Mutational analysis of an antibody Fv designed against stage VI sporulation protein F

The target was stage VI sporulation protein F from Bacillales, and the sequence used may represent a single domain of it.

Target sequence: MGYQQYGIRPELVERVKRKMKNLATKERMKALLNGVTKYDLQDRAKVRRLVRSAAAILNEPLTSDLEERIIAFVIAQRIDPNNTLHLLRLWSMFR

Starting Fv: VH: EVQLVESGGGLVQPGGSLRLSCAASGFTFGNYTDHWVRQAPGKGLEWVASIFAAIDKTSYADSVKGRFTISADTSKNTAYLQMNSLRAEDTAVYYCARLVLLDPGGSFDGLKGRFYWGQGTLVTVSS VL: DIQMTQSPSSLSASVGDRVTITCRASQSIGNFLAWYQQKPGKAPKLLIYSASSLESGVPSRFSGSRSGTDFTLTISSLQPEDFATYYCQQSYQLPLTFGQGTKVEIK

Residues are numbered sequentially along each chain, not by an antibody convention. Binder residues carry the prefix VH or VL, and residues without a prefix belong to the target. All structures and changes in binding described here were computed, not measured.

The site centred on the helical stretch from T84 to M93 and the loop preceding it. In the starting model, the VH loops covered the hydrophobic side chains of L85, L87, L88 and W91, while VL met N83, T84, L85, H86 and R89. Each mutant was built from, and compared with, the best design up to that point, termed the incumbent.

(1) The first mutant was VH L111F + VL Q93S. VH L111, in CDR-H3, had only grazed R89 and M93, and VL Q93, in CDR-L3, had hydrogen-bonded to H86. The double substitution was predicted to enhance affinity and became the incumbent. The phenylalanine packed against R89, S92 and M93, the serine kept the H86 bond, and VH F108 gained contact with Q77, I79 and H86, although some packing on T84 and L85 was lost. The ring probably covered the helix more fully than leucine, but the two contributions were not separated.

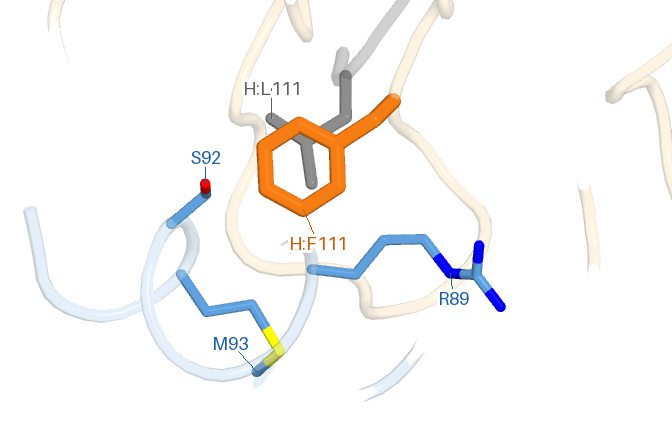
VH L111F beside R89, S92 and M93, with the old side chain in gray, the new one in orange and target residues in blue. Here and below, any dashes link polar atoms that lie close in one sampled model; the text follows the consensus of the predictions, so the two can differ.

(2) In VH L101P + VL L96F, the CDR-H3 leucine had rested on L88 and R89, while the CDR-L3 leucine had scarcely reached L85. This binder was expected to bind less avidly than the incumbent. The phenylalanine packed on L85, but proline retained only L88, and hydrogen bonds from VH S59 to T84 and from the VH F108 backbone to R89 disappeared. Proline's short, constrained ring may have distorted the loop.

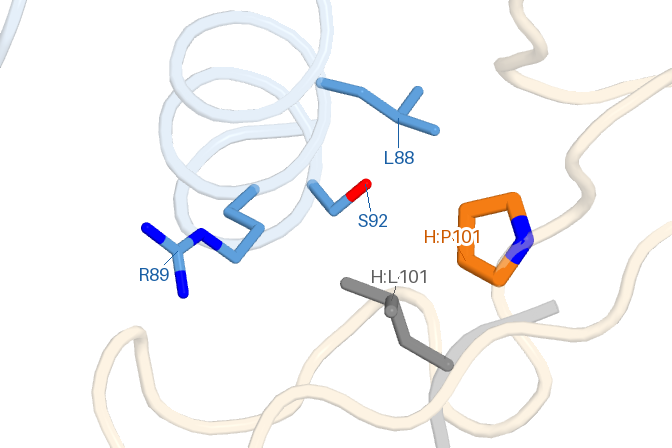
VH L101P with target L88, R89 and S92.

(3) VH N31S altered a CDR-H1 residue lying loosely against L88, W91 and S92. Introducing it left predicted affinity essentially unchanged, and asparagine was retained. Serine formed a hydrogen bond to S92, but such a bond at the edge of an interface may only replace one made with water.

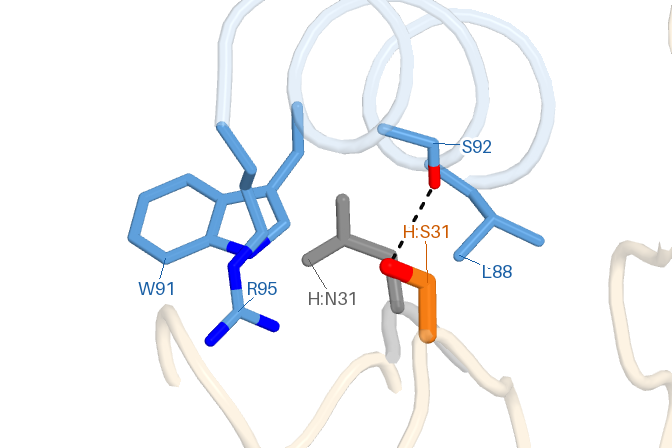
VH N31S with target L88, W91, S92 and R95.

(4) VH Y32R + VH L99I replaced a CDR-H1 tyrosine marginally in contact with L88 and a CDR-H3 leucine packed against it. The substitutions reduced computed affinity. Arginine remained peripheral, isoleucine packed on L85 instead of L88, and VL L94 lost contact with T84. Poorer coverage of L88, or a positive charge beside this hydrophobic patch, could have been responsible.

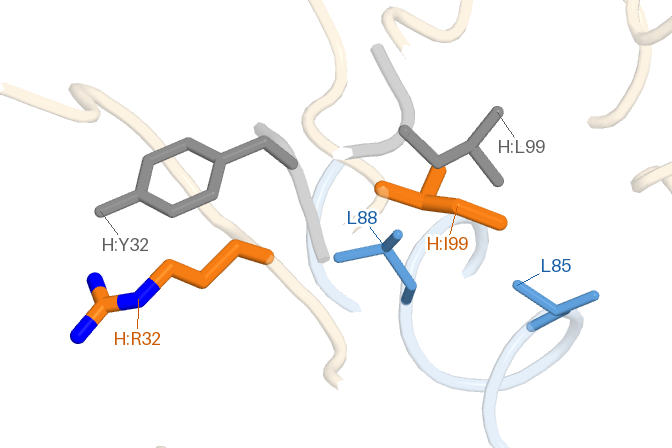
VH Y32R + VH L99I with target L85 and L88.

(5) VH K57R + VH S59R changed CDR-H2, where the lysine had lain against N82, T84 and L87 and the serine had hydrogen-bonded to T84. The mutant was predicted to bind about as avidly as the incumbent and was not adopted. VH R57 bonded to the P81 backbone and still packed on T84, whereas VH R59 made only glancing contacts. The new bond and recovered packing on L85 plausibly balanced the lost bonds to T84 and R89.

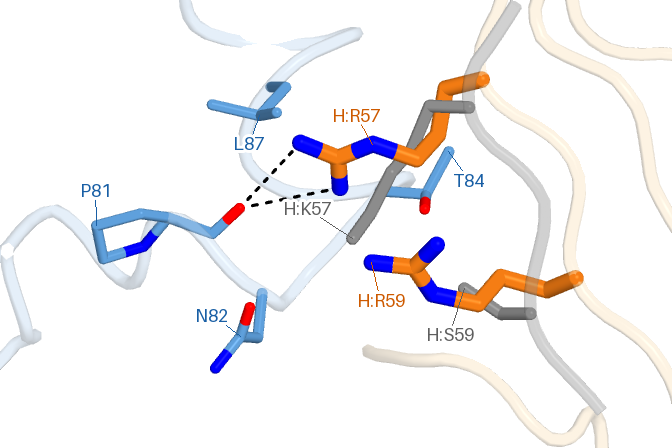
VH K57R + VH S59R with target P81, N82, T84 and L87.

(6) VH L101I + VL L96V placed β-branched residues at the leucine covering L88 and R89 and the leucine skirting L85. Introducing them decreased modelled affinity. Isoleucine kept L88 but exchanged R89 for S92, and valine remained barely in contact. Side-chain shape may therefore have mattered as well as hydrophobicity, although either mutation could have caused the decline.

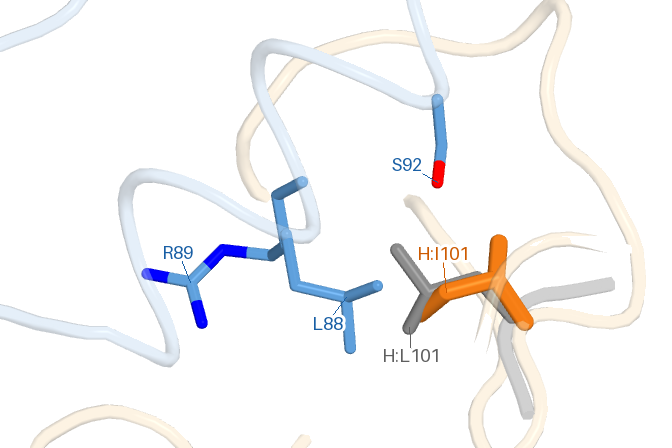
VH L101I with target L88, R89 and S92.

(7) VH F111L + VL F32Q replaced the ring covering R89, S92 and M93 and a CDR-L1 ring that also lay on R89. The pair was predicted to reduce affinity. Leucine packed only on R89. Glutamine kept its packing and added a hydrogen bond to that arginine, but the bonds from VH F108 to R89 and from VL S93 to H86 were lost. Aromatic faces interact well with arginine, and the new polar contact apparently did not compensate for their removal.

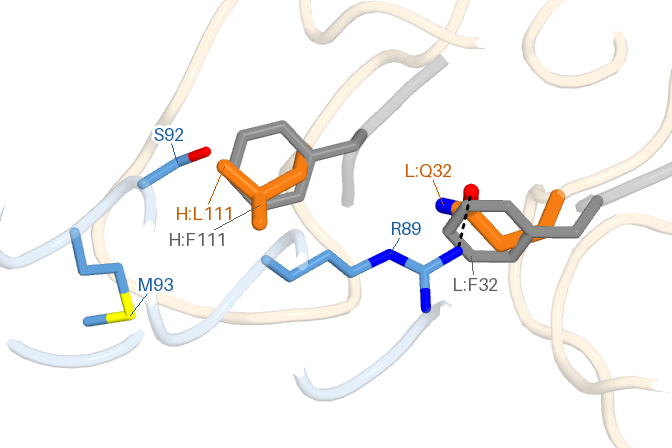
VH F111L + VL F32Q with target R89, S92 and M93.

(8) In VH G30D + VH I55F, the CDR-H1 glycine had made no persistent contact, and the CDR-H2 isoleucine had packed on L87 and W91. The mutant was expected to bind more avidly and replaced the incumbent. Aspartate formed a salt bridge with R95. Phenylalanine kept the isoleucine's partners and extended to K30 and L33, while the VH A54 backbone gained a hydrogen bond to K30. Both the charge pairing and the wider hydrophobic contact could have contributed.

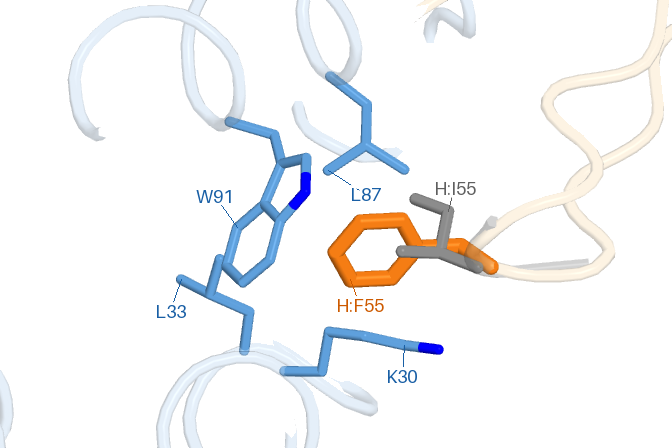
VH I55F with target K30, L33, L87 and W91, the old binder superimposed on the new pose.

(9) VH F55N changed only the ring lying against K30, L33, L87 and W91. Introducing it greatly decreased predicted affinity. Asparagine just brushed L87, and the bonds from VH A54 to K30 and from VH S59 to T84 were lost. This single mutation showed the importance of the position, presumably because a small polar amide could not cover the largely hydrophobic surface.

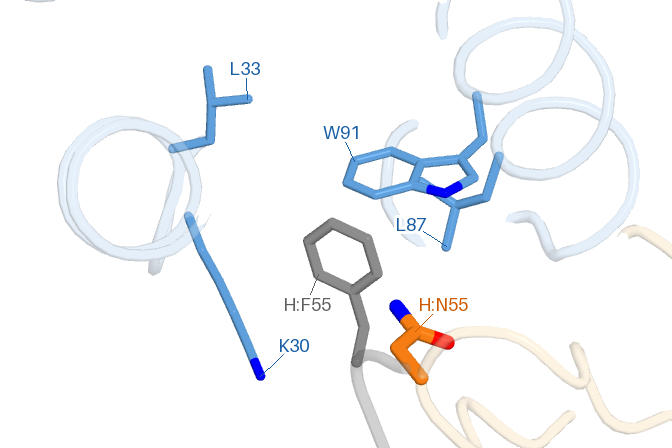
VH F55N with target K30, L33, L87 and W91.

(10) VH Y32H replaced the tyrosine at the margin of L88. The substitution enhanced computed affinity, and this mutant became the incumbent. Histidine touched L88 just as lightly and no other contact changed appreciably, so the contacts did not explain the gain.

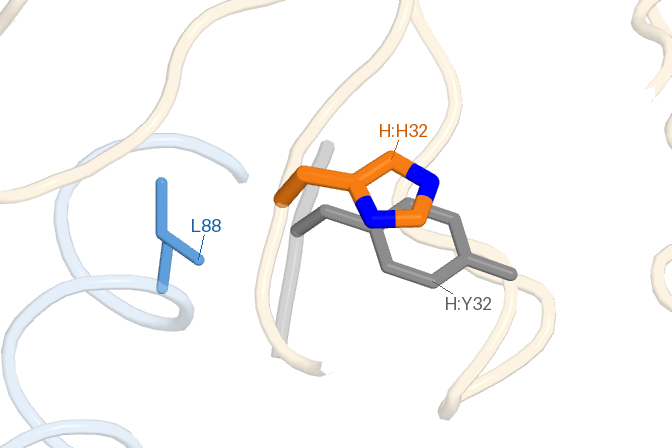
VH Y32H with target L88.

(11) VH L101F + VH F108A altered the leucine on L88 and R89 together with a ring that had packed against Q77, I79, H86, R89 and L90. The backbone of VH F108 had also bonded to Q77 and R89. The mutant was predicted to bind far less avidly than the incumbent. VH F101 preserved the leucine's contacts, but alanine left the pocket and only skimmed M1, G2 and Q5. Hydrogen bonds to N82, T84 and S92 also vanished. The vacated pocket was the likelier cause.

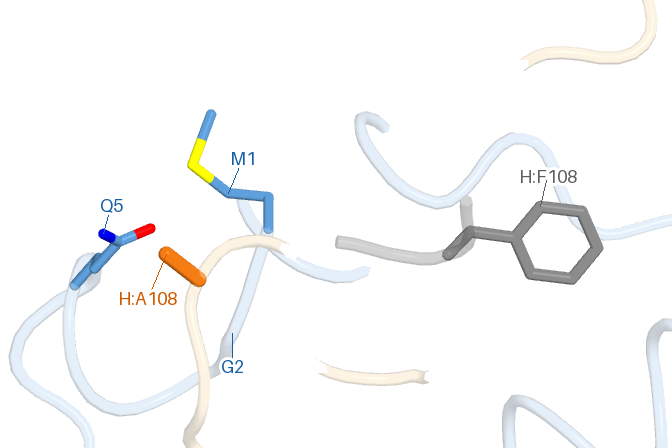
VH F108A with target M1, G2 and Q5, the old binder superimposed on the new pose.

(12) VH F55W + VH F108W enlarged both the ring on K30, L33, L87 and W91 and the ring in the pocket between Q77 and L90. Introducing the tryptophans sharply decreased modelled affinity. VH W55 reached M20 but lost L87, while VH W108 kept its packing partners but lost the backbone bonds to Q77 and R89. The indole was probably too bulky to seat well at one or both sites.

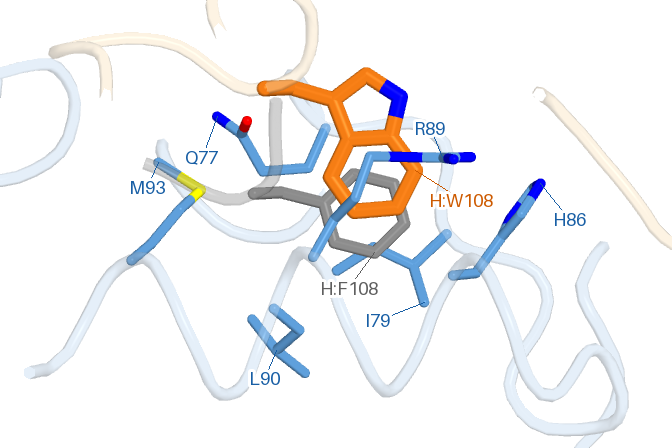
VH F108W with target Q77, I79, H86, R89, L90 and M93.

(13) In VH G106E + VL Y92R, the CDR-H3 glycine had shared a backbone hydrogen bond with Y3, and the CDR-L3 tyrosine had packed on R89 and bonded to it through its backbone. The pair was approximately neutral with respect to predicted affinity and was not carried forward. Both backbone bonds survived. Glutamate added packing from G2 to Q4 and a bond to Q4, while arginine bonded to H86 but brought its positive charge close to R89. Repulsion may have cancelled the gains.

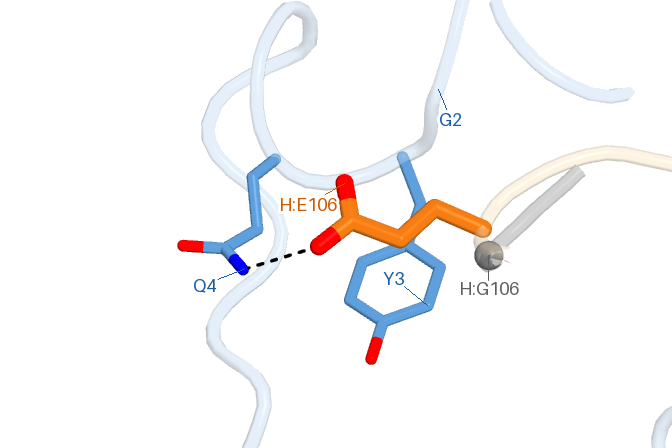
VH G106E with target G2, Y3 and Q4.

(14) VH L101P + VL L96R again changed the leucine on L88 and R89 and the leucine near L85. This binder was expected to bind far less avidly than the incumbent. No reliable bound arrangement was obtained, so its contacts could not be interpreted. Proline had been less damaging alongside VL L96F, in an earlier background, which tentatively implicated the charge introduced near L85.

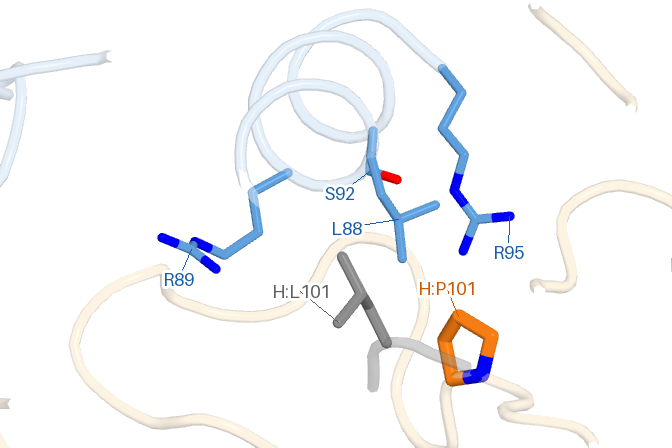
VH L101P with target L88, R89, S92 and R95, the mutant superimposed on the earlier design's pose.

(15) VH L101Y + VH F111K replaced the residues covering L88 and R89, and R89, S92 and M93, respectively. Introducing them markedly decreased computed affinity. Tyrosine kept the leucine's packing and gained a backbone bond to R95. Lysine still lay against R89 and M93 and bonded to the S92 backbone, but bonds from VH N31 to S92 and from VH K57 to N82 were lost. Exchanging a ring for a positive charge beside R89 was a plausible cause, though not an isolated one.

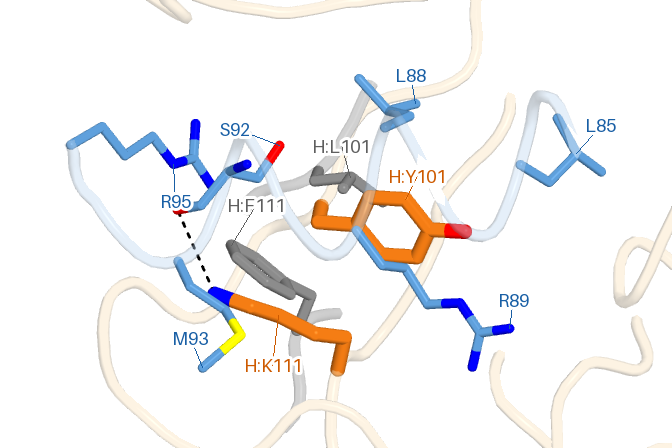
VH L101Y + VH F111K with target L85, L88, R89, S92, M93 and R95.

(16) VH N31W + VL F32E changed an asparagine that by then bonded to S92 and packed on R95, and the VL ring on R89. The substitutions were predicted to reduce affinity severely. Tryptophan packed on W91 and R95 without the S92 bond, and glutamate formed a salt bridge with R89, while bonds to N82 and Y3 disappeared elsewhere. The bulky indole may have shifted the interface, or the salt bridge may have failed to repay the cost of desolvating glutamate.

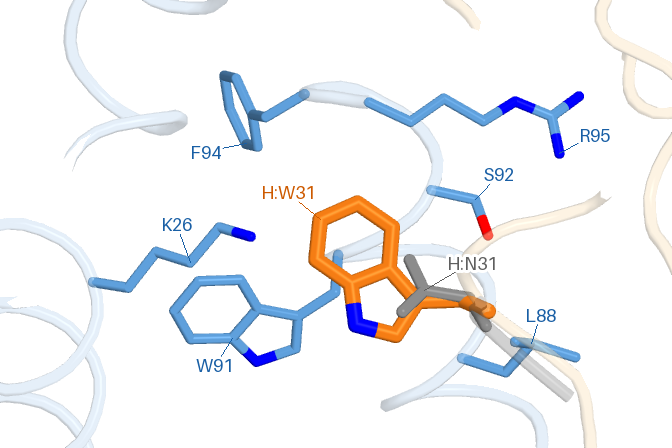
VH N31W with target K26, L88, W91, S92, F94 and R95.

(17) VH F55L + VH F108L substituted leucine for the ring spanning K30, L33, L87 and W91 and for the ring between Q77 and L90. The mutant was expected to bind much less avidly than the incumbent. VH L55 no longer reached K30 or L33. VH L108 gained M93 but lost I79, H86 and both backbone bonds. Leucine apparently lacked the reach and flat surface needed at one or both positions.

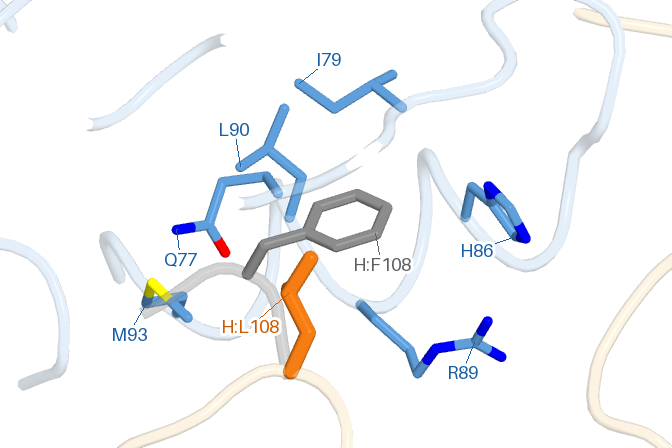
VH F108L with target Q77, I79, H86, R89, L90 and M93.

(18) VH S107T + VH F111L altered a CDR-H3 serine loosely adjacent to M1, G2, F73, Q77 and M93, and the ring on R89, S92 and M93. Introducing the pair greatly decreased predicted affinity. Threonine lay lightly against Y3 and Q4, and leucine only grazed R89. VH G106 lost its bond to Y3, and VH F108 lost Q77 while gaining Y3 and M93. Either mutation could have displaced the loop tip.

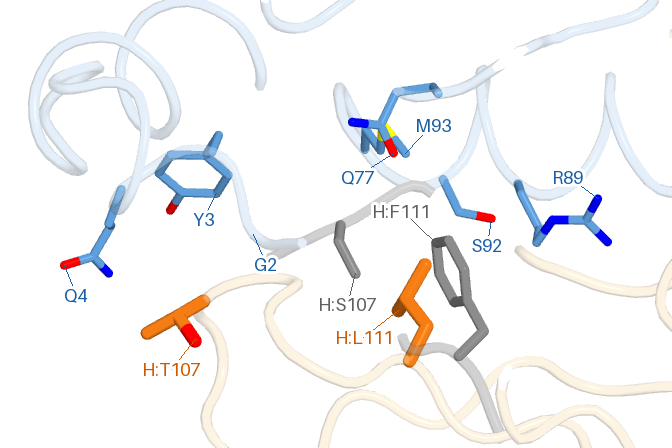
VH S107T + VH F111L with target G2, Y3, Q4, Q77, R89, S92 and M93.

The best design overall was mutant 10, carrying VH G30D + VH Y32H + VH I55F + VH L111F + VL Q93S. It was predicted to bind far more strongly than the starting Fv, and its interface was modelled with confidence.

Final Fv: VH: EVQLVESGGGLVQPGGSLRLSCAASGFTFDNHTDHWVRQAPGKGLEWVASIFAAFDKTSYADSVKGRFTISADTSKNTAYLQMNSLRAEDTAVYYCARLVLLDPGGSFDGFKGRFYWGQGTLVTVSS VL: DIQMTQSPSSLSASVGDRVTITCRASQSIGNFLAWYQQKPGKAPKLLIYSASSLESGVPSRFSGSRSGTDFTLTISSLQPEDFATYYCQQSYSLPLTFGQGTKVEIK

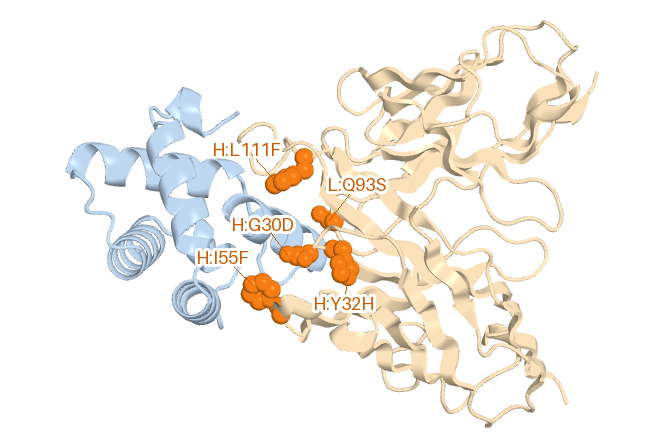
The final complex, with the target in pale blue, the binder in pale orange and side chains differing from the start as orange spheres.

Taken together, the predictions favored phenylalanine at three sites: VH 55 against K30, L33, L87 and W91; VH 108 against Q77, I79, H86, R89 and L90; and VH 111 against R89, S92 and M93. Only VH 55 was tested by a single mutation. They also favored retaining leucine at VH 99 and VH 101 over L88, and an aromatic ring at VL 32 against R89, although these positions too were changed only in pairs.

Around this core, the preferred design used small polar residues, with VH N31 bonding to S92, VH S59 to T84 and VL S93 to H86. Histidine was favored at VH 32 for reasons that remained unclear. Aspartate at VH 30 arrived in an improved mutant, but its salt bridge was not among the final model's main contacts.

The predictions argued against shrinking the three phenylalanines, enlarging VH 55 and VH 108 together, placing proline at VH 101, or adding positive charge near L85, L88 or R89. New hydrogen bonds and salt bridges did not reliably raise predicted affinity, particularly when they came at the expense of well-fitted hydrophobic packing.